# Fitting a helical minibinder to a g-type lysozyme

How does a small protein grip a surface that is neither simply greasy nor simply polar? On this lysozyme g-like protein from Euacanthomorphacea, the binding site mixes aromatic rings with arginines, amides and an aspartate, many of them on loops. A binder has to cover the rings without stranding the polar groups beside them.

The target sequence: MERYRETITRVGDKLGVHPALIAAIISRQSRAGKMLRTDGYGQYDPNCYGLMQVNKAYHAVKGDPFTEEHVDEGTTVLIQAIKTMCRMKPQWSKEQQLKGGLAAYIAGPERVTDLPYEELDRRTPFADFANDVVARAQWFARKEQN

The starting binder, 81 residues long: ESAGERLRAKFLRDVLRGALELLPPSSPARRRLARELEAAETLEEVKRVFEEILAELKRAGVSDEQVHFVEYAGQRAATGP

Every structure here is computed, and every verdict on binding comes from scoring those predicted interfaces, with nothing measured.

The binder presents helix 1 to the target's Y44–N47 and N55–Y58 stretches. Helix 4 also touches Y44, and reaches target R28, Q29, P125 and F126. In each round, a script makes one mutation in the template, the best binder so far.

## The middle of helix 4

Round 1. Which way does predicted affinity move with A73H?

Result: Sharply downward. Binder A73 only grazes target Y44 and D45, and with histidine there the model finds no convincing way to dock the binder. The likely reading is that this gap has too little room for a ring.

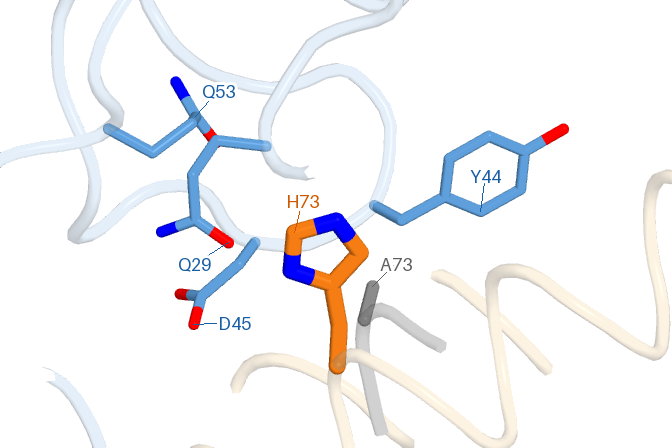
A73H beside target Q29, Y44, D45 and Q53, with the old side chain gray, the new one orange and target residues blue. Here and below, any dashes link polar atoms that lie close in one sampled model; the discussion ignores those that don't recur across predictions.

Round 2. Does the Y72W variant hold the target more tightly?

Result: Seemingly not; its predicted grip is far looser. Binder Y72 rests against target R28, P125 and F126 and hydrogen-bonds to Q29. Tryptophan yields no reliable complex, perhaps because its double ring is too broad for that space.

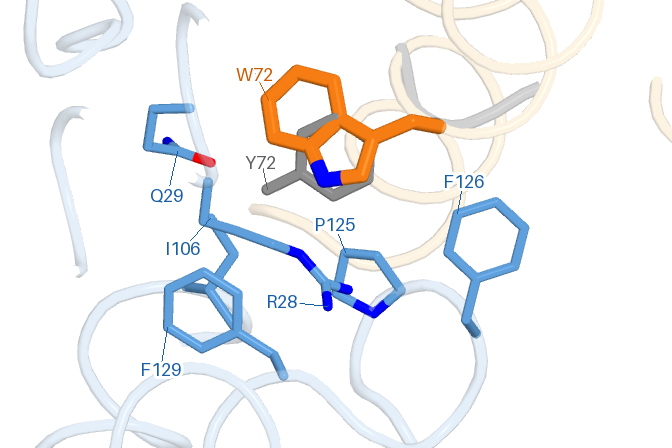
Y72W laid onto the template's pose, among target R28, Q29, I106, P125, F126 and F129.

## The edges of the interface

Round 3. In the model, does K10F tighten or loosen the complex?

Result: It loosens it greatly. Binder K10, on helix 1, just brushes target N47, yet phenylalanine leaves the binding pose uncertain. So faint a contact does not explain so large a loss.

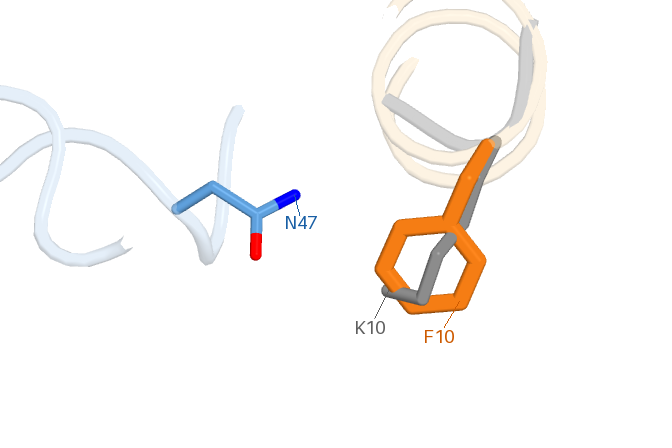
K10F laid onto the template's pose, near target N47.

Round 4. Is K10Y expected to enhance or reduce affinity?

Result: It is expected to reduce it. The tyrosine finds no lasting partner, and binder P81 loses its backbone hydrogen bond to target Y58. With both rings faring worse, this peripheral spot may simply suit a flexible, charged side chain.

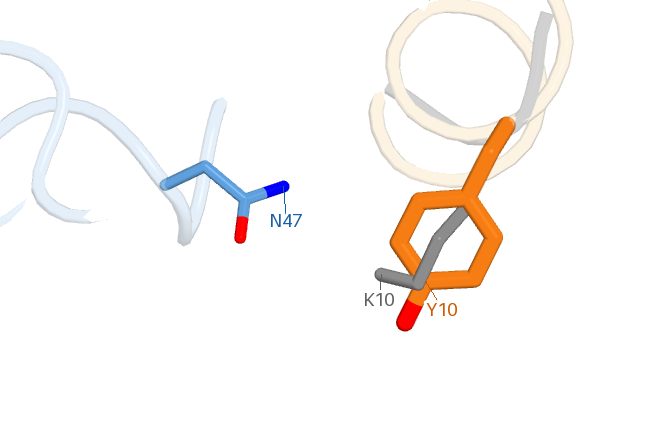
K10Y near target N47.

Round 5. Is T79Y bad news for binding?

Result: Yes, predicted binding suffers. Binder T79, late in helix 4, lies against target R123 and T124. Tyrosine trades that packing for a backbone hydrogen bond to target R111.

Binder R76 gains a bond to target Q53's backbone but loses one to Q29's, along with its salt bridge to D45. Binder V15 also leaves target Y44. The bulkier residue seems to unsettle more than it adds.

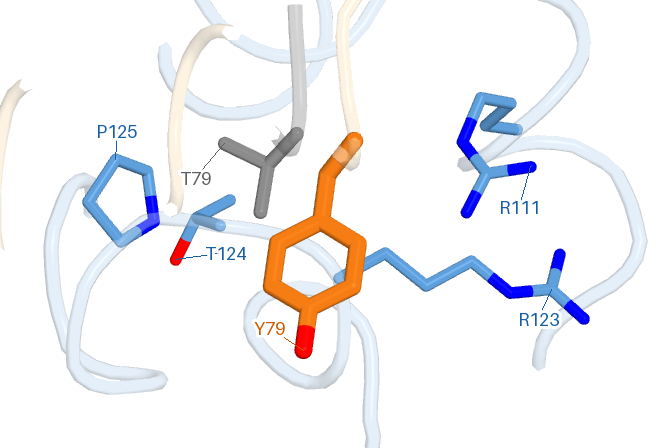
T79Y with target R111, R123, T124 and P125.

## Around the target's aromatic rings

Round 6. Should Y72F bind better or worse than the template?

Result: Better; predicted binding improves. Removing the hydroxyl costs the hydrogen bond to target Q29, and the ring now nestles against R28, Q29 and M35. Binder F69 picks up target Q43, while binder H68 lets go of F126.

A hydrogen bond pays only if it offsets the cost of taking its partners out of water, and this one may not have. Y72F joins the template.

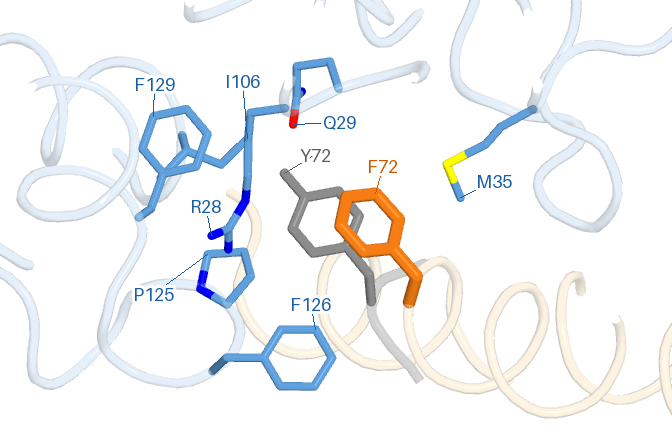
Y72F among target R28, Q29, M35, I106, P125, F126 and F129.

Round 7. Where does predicted affinity go with Q66E?

Result: Nowhere; it stays about level. Binder Q66, on helix 4, hardly meets target Y44, whereas glutamate hydrogen-bonds to it. The backbone of binder G80 also bonds to target R111. Extra bonds bring no evident benefit here, and the template keeps glutamine.

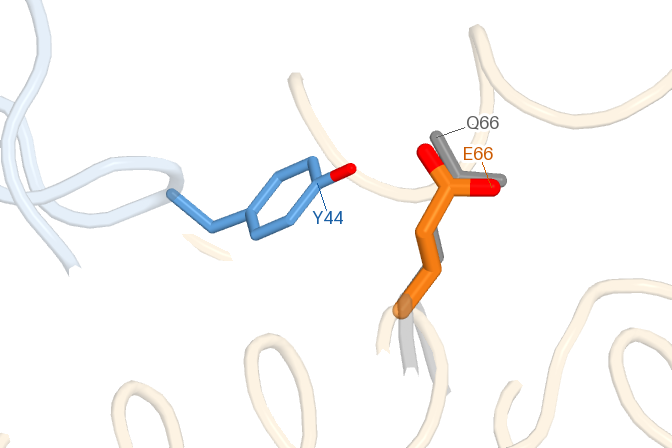
Q66E beside target Y44.

Round 8. Does the F11L variant grip the target more tightly?

Result: Seemingly yes, according to the model. On helix 1, leucine covers the same target residues as phenylalanine: N47, A57 and Y58. Binder L7 now reaches target A57, and binder F69 reaches R31. Binder A73 loses target Y44, and binder P81 loses both A107 and its bond to Y58.

The smaller, still nonpolar side chain may let the helix seat more comfortably. F11L is carried forward.

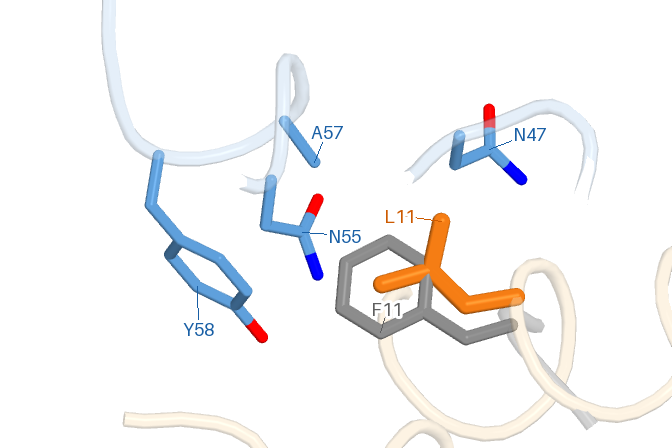
F11L with target N47, N55, A57 and Y58.

Round 9. Does G18N tighten or loosen the modelled complex?

Result: It tightens it. Binder G18, further along helix 1, has no side chain and no consistent contact. Asparagine lies against target Y44 and hydrogen-bonds to its backbone. A short amide plausibly fills empty space while satisfying a polar group on the loop. The template now carries Y72F, F11L and G18N.

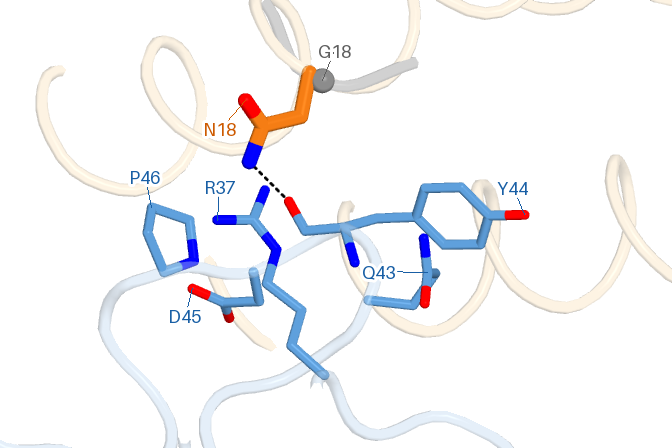
G18N beside target R37, Q43, Y44, D45 and P46.

## Helix 4 between target Q29 and F126

Round 10. Is F72W expected to raise or lower affinity?

Result: It is expected to lower it substantially. In the current template, binder F72 sits among target R28, Q29, P125, F126 and F129. Tryptophan keeps R28 and F126 and touches M35, but misses the rest.

Despite some new packing elsewhere, binder Q66 and R76 lose hydrogen bonds to target Y44 and Q29, respectively. As in round 2, the larger ring appears to fit poorly.

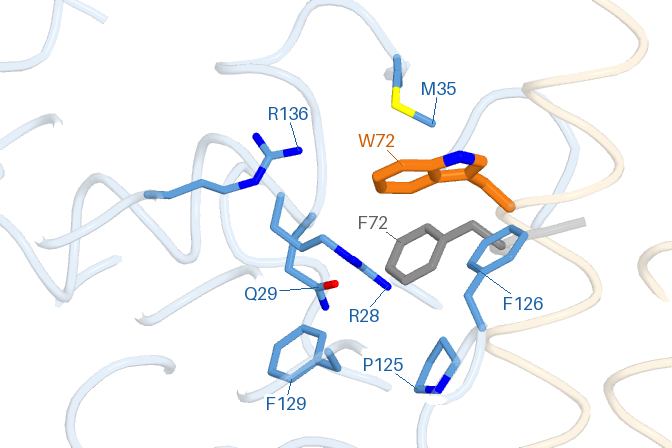
F72W among target R28, Q29, M35, P125, F126, F129 and R136.

Round 11. Does F72Q spell trouble for binding?

Result: Yes, predicted binding suffers badly. Glutamine hydrogen-bonds to target R28, including its backbone, but retains only F126 of the ring's packing. Binder N18 also loses its bond to target Y44. Polar bonds seem a poor substitute for filling this pocket.

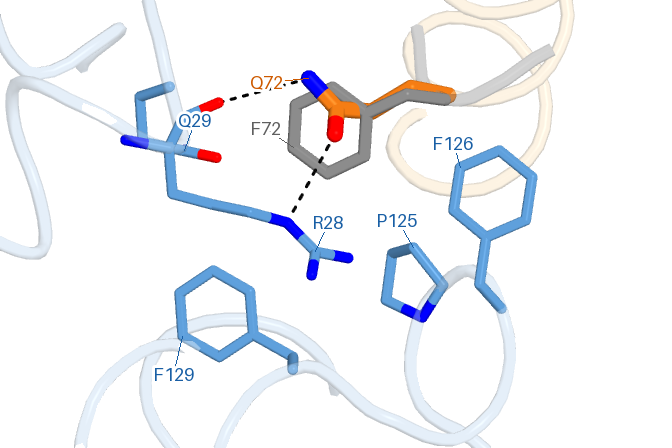
F72Q among target R28, Q29, P125, F126 and F129.

Round 12. Is E71F likely to bind better or worse than the template?

Result: Much worse, the model predicts. Binder E71 already leans on target F126, and phenylalanine finds no further partner. Binder P81 gains target G108, but hydrogen bonds from binder N18 to target Y44 and from binder R76 to target Q29 disappear. Those losses may matter more than pairing two rings.

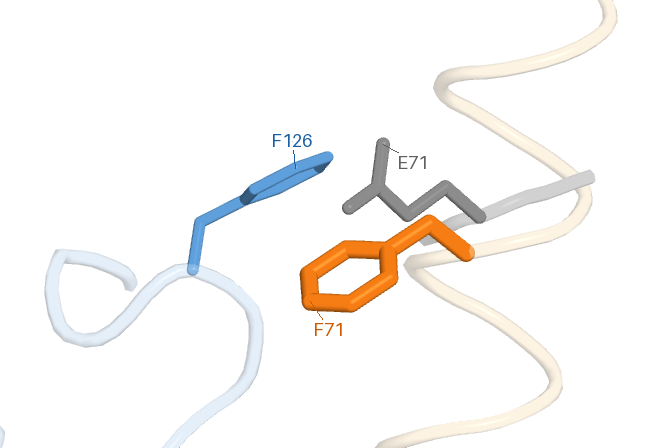
E71F beside target F126.

Round 13. In which direction does F72V move predicted affinity?

Result: Downward. Valine touches target M35 and F126 but gives up R28, Q29, P125 and F129. Nearby packing reshuffles, and binder R76 loses its bond to target Q29's backbone. Being nonpolar is apparently not enough without the ring's reach.

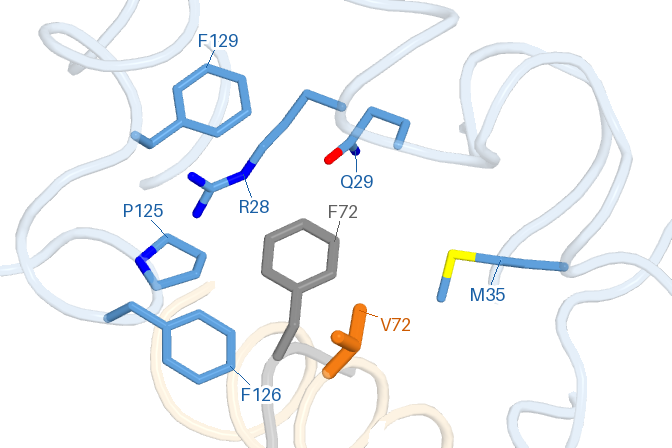
F72V among target R28, Q29, M35, P125, F126 and F129.

Round 14. Does the R76E variant hold on more firmly?

Result: Seemingly not; the predicted hold is far weaker. Binder R76 hydrogen-bonds to target Q29, backbone included, and to Q53, while lying against Q53 and I106. With glutamate, no dependable pose emerges. It is shorter, cannot donate those bonds and would put negative charge near target D45, any of which could contribute.

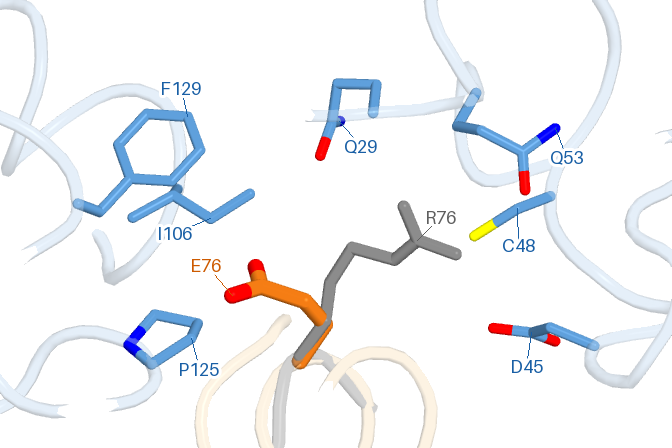
R76E laid onto the template's pose, with target Q29, D45, C48, Q53, I106, P125 and F129.

Round 15. Is the computed complex tighter or looser with F72L?

Result: Far looser. Of the ring's target partners, leucine keeps only F126, and binder N18 and Q66 both lose their bonds to target Y44. Leucine fares worse than the smaller valine, so size alone cannot be the explanation. Phenylalanine's flat shape probably matters too.

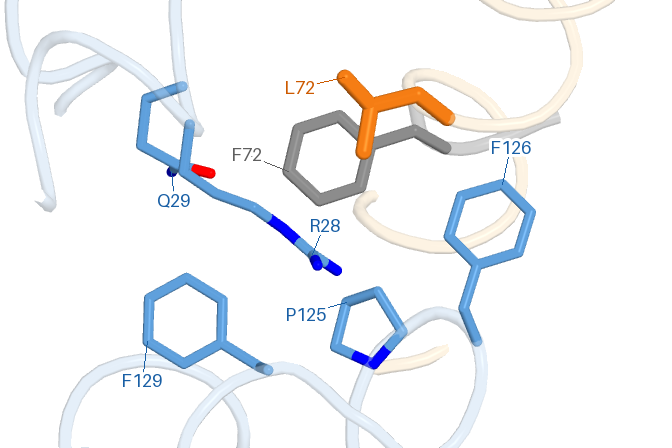
F72L among target R28, Q29, P125, F126 and F129.

## The target's Y44–Y58 stretch

Round 16. Should we expect L7F to enhance or reduce affinity?

Result: A reduction is expected. At binder position 7, on helix 1, leucine and phenylalanine both rest on target A57 and Y58. The added bulk reaches nothing new, but the contacts do not reveal why it hurts.

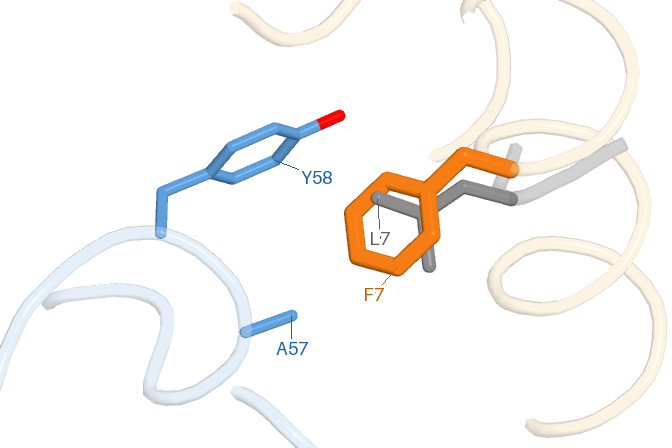
L7F with target A57 and Y58.

Round 17. Is V15Y bad news for the complex?

Result: Yes, predicted binding falls steeply. Binder V15, on helix 1, sits against target D45. With tyrosine, the binder adopts a different pose in which the ring only skims target Y44, D45 and N47. There is probably too little room for it in the original arrangement.

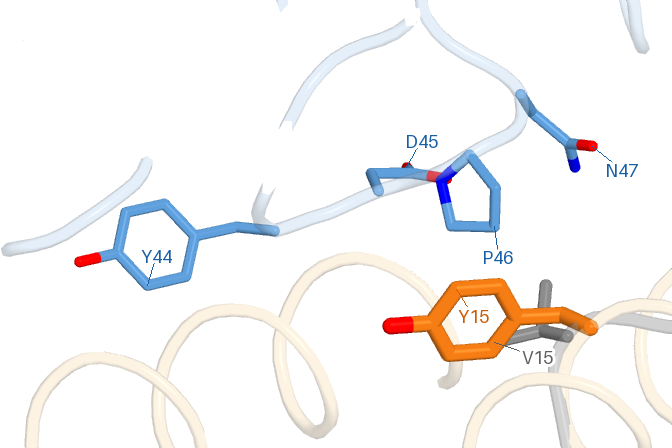
V15Y with the old binder laid onto the new pose, near target Y44, D45, P46 and N47.

Round 18. Would R76L bind better or worse than the template?

Result: Far worse, by prediction. Leucine could in principle pack against target I106, but it cannot replace binder R76's hydrogen bonds to Q29 and Q53, and the model settles on no trustworthy pose. Together with R76E, this suggests that charge reversal is not the whole story: arginine's length and hydrogen-bond donors seem to count.

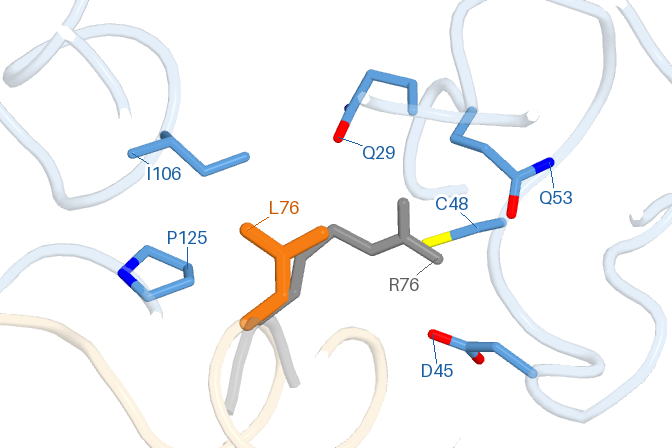
R76L laid onto the template's pose, with target Q29, D45, C48, Q53, I106 and P125.

Round 19. Which way does L11N send predicted affinity?

Result: Steeply downward. Where binder L11 sits snugly on target N47, A57 and Y58, asparagine scarcely reaches them. The pose shifts: binder N18 and E65 find new contacts, but binder L7 leaves target A57 and binder D14 leaves P46. Though close to leucine in size, the amide is presumably too polar for this patch.

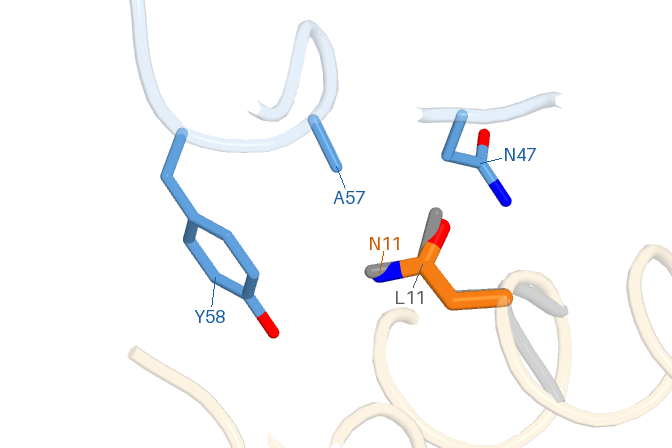
L11N with the old binder laid onto the new pose, near target N47, A57 and Y58.

## What this target wants

The best design is the template from round 9, combining F11L, G18N and Y72F. Its interface is modelled with confidence, and it is predicted to bind far better than the starting binder.

Its sequence: ESAGERLRAKLLRDVLRNALELLPPSSPARRRLARELEAAETLEEVKRVFEEILAELKRAGVSDEQVHFVEFAGQRAATGP

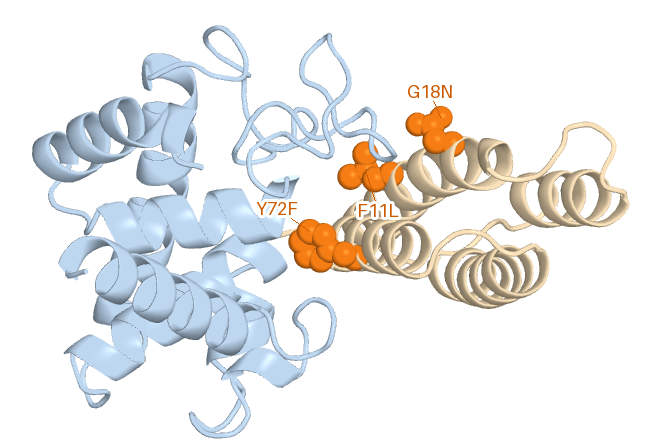
The final complex, with the target pale blue, the binder pale orange and the side chains that differ from the start as orange spheres.

On binder helix 4, the predictions favor phenylalanine at 72, filling the pocket among target R28, Q29, P125, F126 and F129, and arginine at 76, bonding to target Q29 and Q53. On helix 1, they favor leucines at 7 and 11 against target A57 and Y58, a compact valine at 15 against D45, and asparagine at 18 bonding to Y44's backbone. Binder position 66 accepts glutamine or glutamate about equally.

The predictions argue against stripping the hydrogen-bond donors from binder position 76, making 11 polar, or adding rings at 7, 10, 15, 71, 73 and 79. Above all, they favor side chains that match the available shape, with polar groups placed where they cost no packing.